The target is the serine/threonine-protein kinase pim-1-like from Passeriformes.

Target sequence: MLLPQPDGASAPLEVVLLAKVSTGFPGVVQLLEWLELPNCIVMVLERPEQCQDLHRFIRARRFLPEEVTRELFRQVLEAVRRCTSCGVLHRDIKPENILVDLDTGQAKLIDFGCGTYLQDTV

Starting minibinder: QRRIRFGLSRGLSVTVLSKYEDPAGFTEPERELIDRLFRKVREGASLSAIEELMEEFEAAVRAAAQ

The predicted pose of the binder on its target:
Amino acid sequence: MLLPQPDGASAPLEVVLLAKVSTGFPGVVQLLEWLELPNCIVMVLERPEQCQDLHRFIRARRFLPEEVTRELFRQVLEAVRRCTSCGVLHRDIKPENILVDLDTGQAKLIDFGCGTYLQDTV
Amino acid sequence: QRRIRFGLSRGLSVTVLSKYEDPAGFTEPERELIDRLFRKVREGASLSAIEELMEEFEAAVRAAAQ
Repeated sequence: MLLPQPDGASAPLEVVLLAKVSTGFPGVVQLLEWLELPNCIVMVLERPEQCQDLHRFIRARRFLPEEVTRELFRQVLEAVRRCTSCGVLHRDIKPENILVDLDTGQAKLIDFGCGTYLQDTV
Repeated sequence: QRRIRFGLSRGLSVTVLSKYEDPAGFTEPERELIDRLFRKVREGASLSAIEELMEEFEAAVRAAAQ
């Protein structure tokens, strides 16, 4: 099902952006279900059972090996490239908005609330 | 919009975005739905069980609007 453009006041922009990027790619949180109510929007999202945002992940540990830091950075860049390829700009990339799966080491972008469509100037 | 996070269950997270800054703007049916969803998430309900609850509420809202 195609989601309307956000200026049409149909689906909330965050939901539209999530739907465009939520296609099984592990570097972005997956939107599983959503519902709009008169005064709120409910979203059901994938979340690893053992996870921590990257800000807390770094601060909770005295040292991160350079290899771990480089791998997390690489995964975040891959996630940004995926959003761009789907026509989405996150616009709020920061450690607080990156969730680390503690069992696998997979980084996931969360919180597309500041996001927008990518404008292509072809 | 004001983001409210509720809880976790078996690889799920439920997020509620308020259309108002103050959650006191929710209707009683909305609060009841949110409370039931939160309870099911804490109980470890499956995605399908959560979906059924959301569909039940949506149907009730549609019926009331007619």

All structures and binding outcomes here are computed predictions, not assay results.

The first mutant, F57→M and V61→F, has a favorable predicted effect on binding. In the binder's second helix, M57 only grazes target L37, where the ring used to rest, while F61 reaches target L37 and N39 from a position that had no steady contact. Binder V14 also gains target V44, and binder E30 leaves target L37. This mutant becomes the baseline.

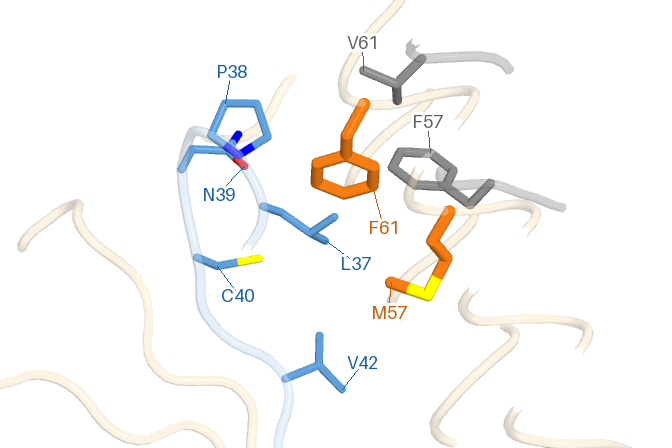
V61→F and F57→M near target L37, P38 and N39, with the old binder laid onto the new pose, old side chains gray, new ones orange and target residues blue. In every panel, a dashed line is a polar contact in that particular model; a bond that most other predictions lack is treated as absent in the text.

With R10→K, the binder is predicted to grip the target better. This loop residue keeps its positive charge but goes from lying against target E49 to just brushing it, so the contacts do not explain the gain. K10 is carried forward.

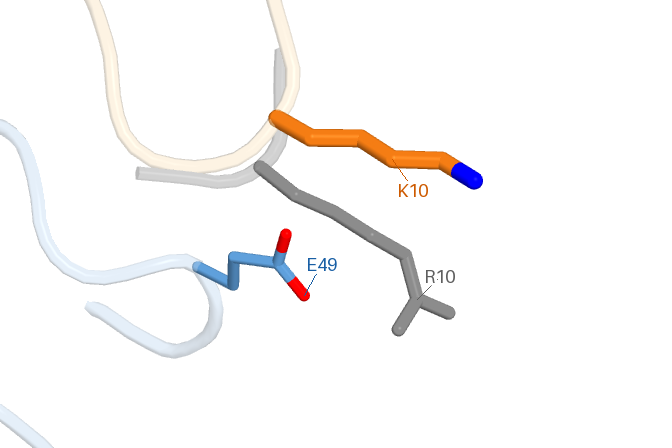
R10→K beside target E49.

After K19→W, E58→M and R62→K, the binder is expected to hold on far more loosely than the baseline, and cannot be placed reliably. In the baseline, loop residue K19 forms a salt bridge with target E36 and hydrogen bonds to the target backbone at L37 and P38. Tryptophan cannot replace that charged tip, which makes it the likeliest cause, though no mutation is isolated. All three are dropped.

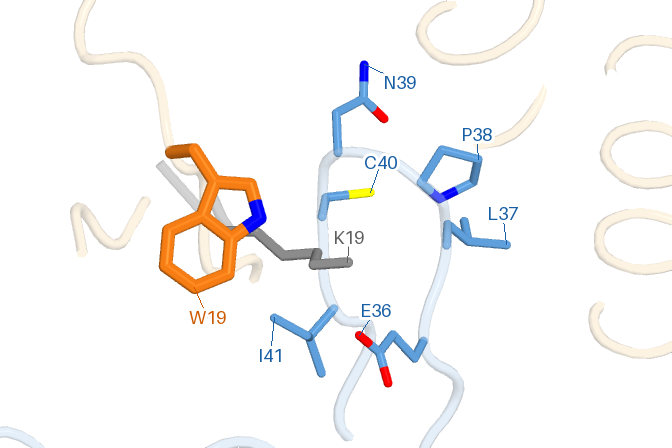
K19→W at target residues E36 to I41, with the mutant laid onto the baseline pose.

For T15→I and E30→N, predicted binding worsens sharply, and no dependable pose emerges. Strand residue T15 pairs with target M43 through its backbone, which isoleucine could also do, while E30 in the first helix hydrogen bonds to target N39. The shorter asparagine may fail to reach, but either mutation could be responsible. The baseline stays.

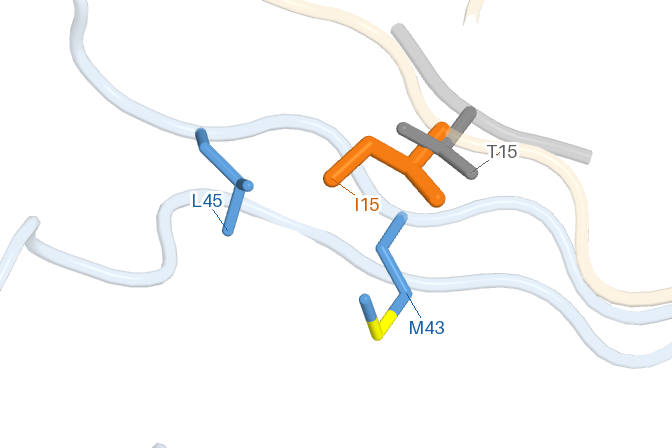
T15→I near target M43 and L45.

The modelled effect of K10→Y and F26→E is strongly unfavorable, leaving the binder's position uncertain. Of these loop residues, K10 only skims target E49, whereas F26 covers target N39 and C40. Replacing that ring with a charge plausibly costs more, but the two are not separated. Neither is kept.

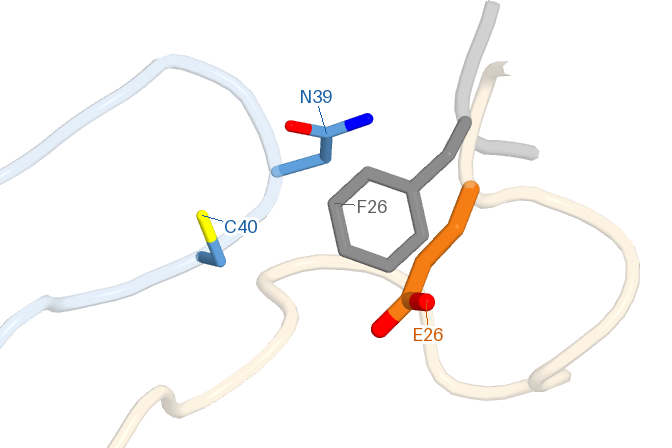
F26→E near target N39 and C40, with the mutant laid onto the baseline pose.

With Y20→F and R62→K, the predicted grip is about the same. Without its hydroxyl, binder loop residue 20 settles more fully against target N39, and K62 in the second helix comes just within reach of target P38. These conservative swaps are not carried forward.

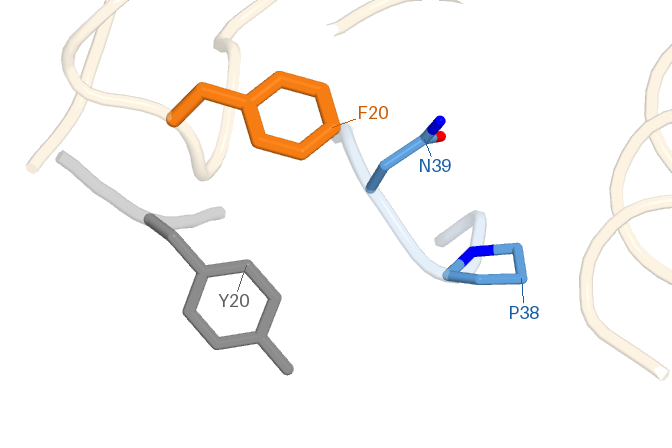
Y20→F beside target P38 and N39.

After M57→F, the modelled binder holds on much more loosely than the baseline. M57 lightly touches target L35 and L37, but the restored phenylalanine finds no lasting contact. The rigid ring may fit poorly among its present neighbors, which include binder F61. M57 stays in the baseline.

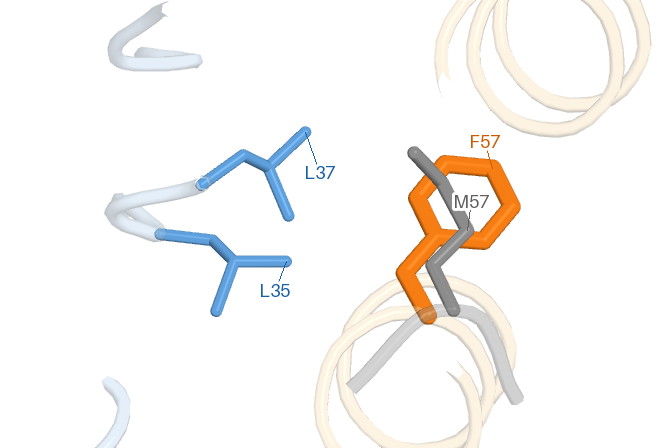
M57→F near target L35 and L37.

When L33→F, E51→V and M57→F come together, predicted binding improves. In the first helix, F33 lies against target L35 and L37, where leucine made no steady contact. In the second, V51 still touches target E33 but no longer sets a negative charge beside it. F57 now meets target L37 as binder F61 gives it up, suggesting that this ring's fit depends on its surroundings. Added nonpolar packing and relieved repulsion may both contribute, and all three mutations enter the baseline.

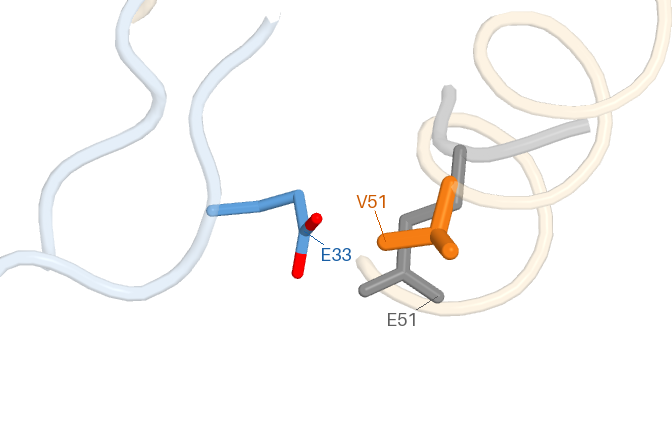
E51→V beside target E33.

The pair L8→I and L12→F is computed to favor binding. Both strand positions keep their partners, I8 against target R47 and F12 against target V44. The larger ring may cover the valine better, and branched isoleucine generally suits a strand, but neither can be credited alone. Both are kept.

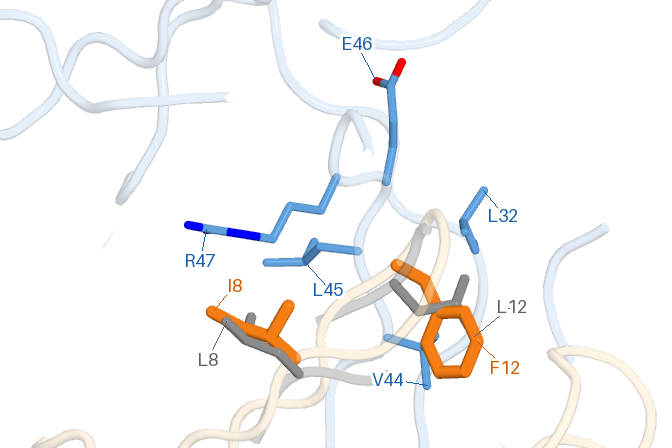
L12→F and L8→I near target L32 and V44 to R47.

With K10→A, V16→L and F33→R, the binder is predicted to grip far worse. R33 loses the ring's contacts with target L35 and L37, and binder E30 and F57 also come off target L37. On the second strand, L16 only skims target C40, where valine sat closely, while A10 remains marginal at target E49. A charge facing the leucine patch is the most plausible problem. The mutant is set aside.

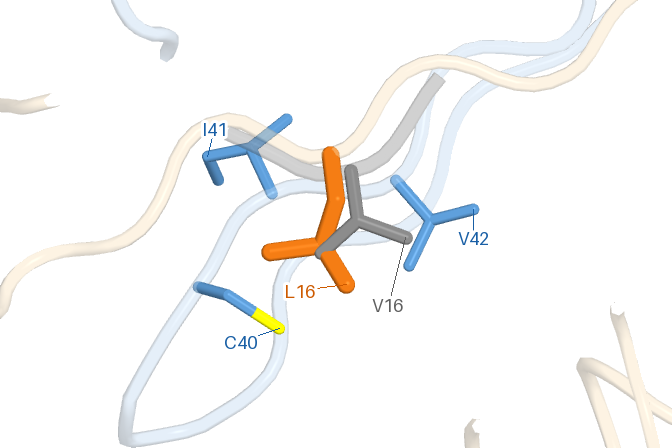
V16→L near target C40, I41 and V42.

After S13→F and E58→V, the expected hold is looser than the baseline's. F13 keeps the strand's backbone hydrogen bond to target L45 and adds packing there, and V58 still meets target L35 from the second helix. Binder F61 loses target P38, but other contacts appear, so the cause is unclear. Neither mutation is retained.

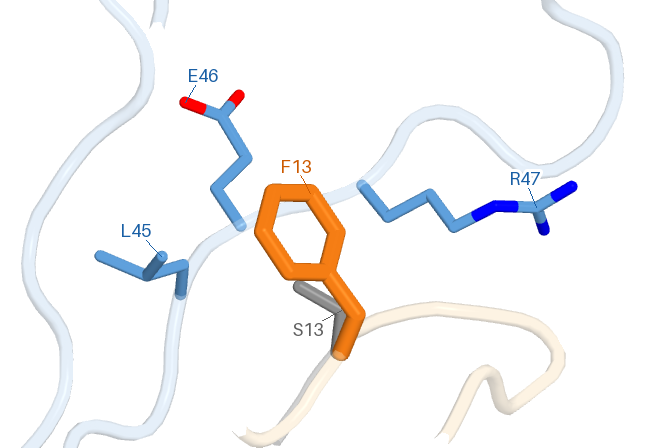
S13→F beside target L45, E46 and R47.

For Q1→F, S13→T and I50→M, computed binding worsens. The terminal F1 reaches target I41, T13 keeps serine's contacts, and M50 in the second helix loses a faint touch on target V44. Meanwhile binder K19 loses its hydrogen bond to the target L37 backbone and its packing against target C40 and I41. That disturbance may outweigh the new contact, and the baseline is unchanged.

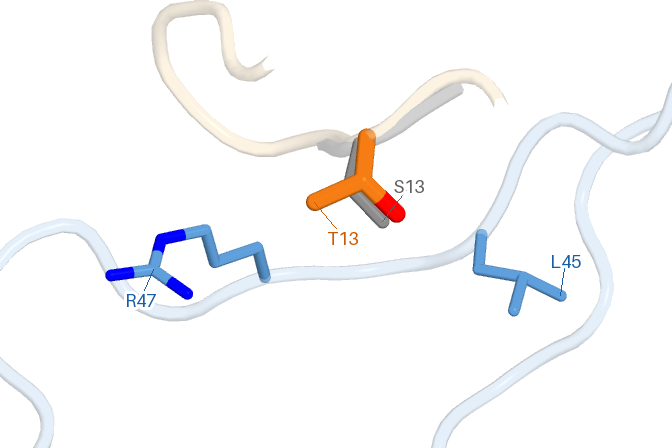
S13→T near target L45 and R47.

The predicted effect of I8→V, I50→V and E58→K is neutral. Both valines keep the contacts of the isoleucines they replace, and K58 adds a salt bridge to target E33 while staying against target L35. However, binder E55 now sits near that same acid, and binder G25 loses its hydrogen bond to target N39. The changes may cancel, and none is adopted.

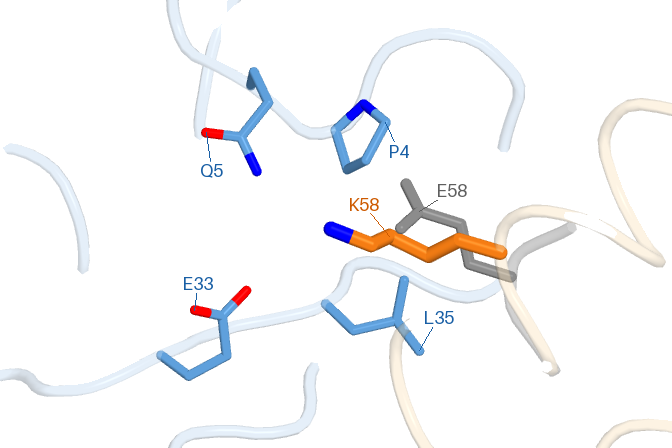
E58→K near target E33 and L35.

With I8→R, the modelled binder grips about as well as before. Arginine still lies along target R47, now pairing like charges, and binder E55 again approaches target E33. Position 8 seems tolerant, perhaps because long side chains can hold their charges apart. I8 stays.

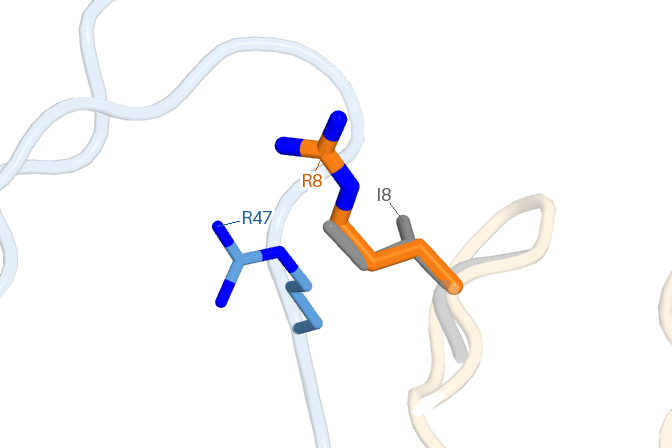
I8→R beside target R47.

After F57→Y, the binder is expected to hold on about as tightly as the baseline. The ring still rests on target L37, and the hydroxyl gains no evident partner. Binder G25 loses its hydrogen bond to target N39 without a clear net cost. F57 is retained.

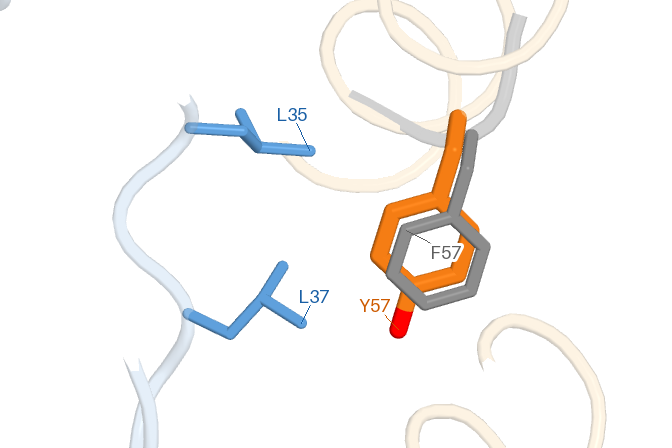
F57→Y near target L35 and L37.

Under L17→I, S18→A and E30→G, predicted binding declines. The two strand mutations preserve their contacts, including the backbone bond from binder residue 17 to target I41. G30 gives up glutamate's hydrogen bonds to target N39 and its packing along target L37 to N39. Glycine also tends to destabilize helices, making it the leading suspect. The mutant is dropped.

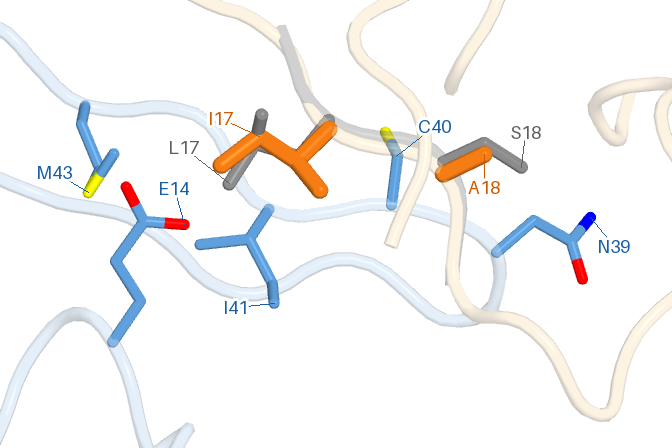
L17→I and S18→A near target N39, C40, I41 and M43.

F61→W is neutral for computed binding. Tryptophan sits against target P38 just as phenylalanine does, and its extra bulk finds no new partner. The smaller ring appears sufficient for this proline, and F61 remains.

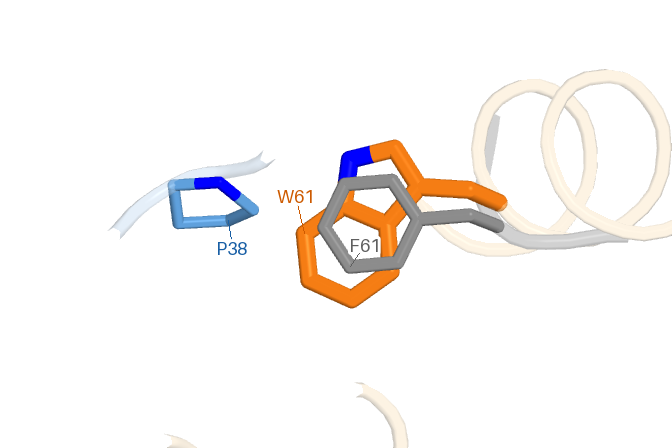
F61→W beside target P38.

With V16→M and I34→V, the predicted grip is worse. M16 still contacts target C40, while V34 in the first helix loses isoleucine's slight touch on it. The strand may prefer compact, branched valine at 16, although that position is never changed alone. Neither mutation is kept.

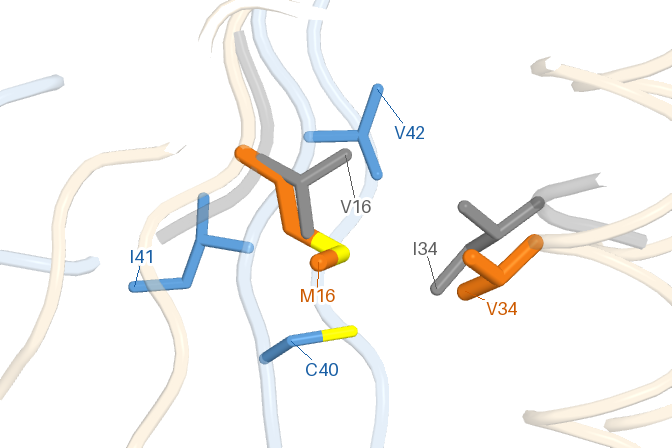
V16→M and I34→V near target C40, I41 and V42.

The best design overall carries L8→I, R10→K, L12→F, L33→F, E51→V and V61→F, with position 57 back at its starting phenylalanine. It is predicted to bind far better than the start, through a confidently modelled interface.

Final sequence: QRRIRFGISKGFSVTVLSKYEDPAGFTEPEREFIDRLFRKVREGASLSAIVELMEEFEAAFRAAAQ

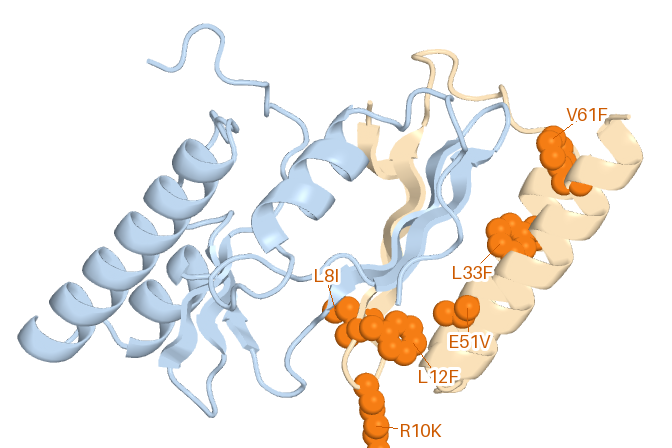
The final complex, with the target pale blue, the binder pale orange and side chains that differ from the start as orange spheres.

The predictions favor a binder that pairs its backbone with the target's from N39 to R47, using binder G11, S13, T15, L17 and K19. Along this edge, the best design has an aromatic at 12 against target V44 and small side chains at 13 and 16. Around the target's E36 to N39 turn, they favor the long polar side chains of binder K19 and E30, flanked by rings at 26 and 61. Target L35 and L37 suit nonpolar cover from binder F33, M54 and, when its neighbors allow, a ring at 57. Neutral valine at binder 51 appears to suit target E33, and lysine is preferred to arginine at binder 10, while position 8 is permissive.

The changes to avoid, inferred from mutants with several mutations, are charges in place of binder F26 or F33, loss of the K19 or E30 side chain, and extra bulk at 13 or 16.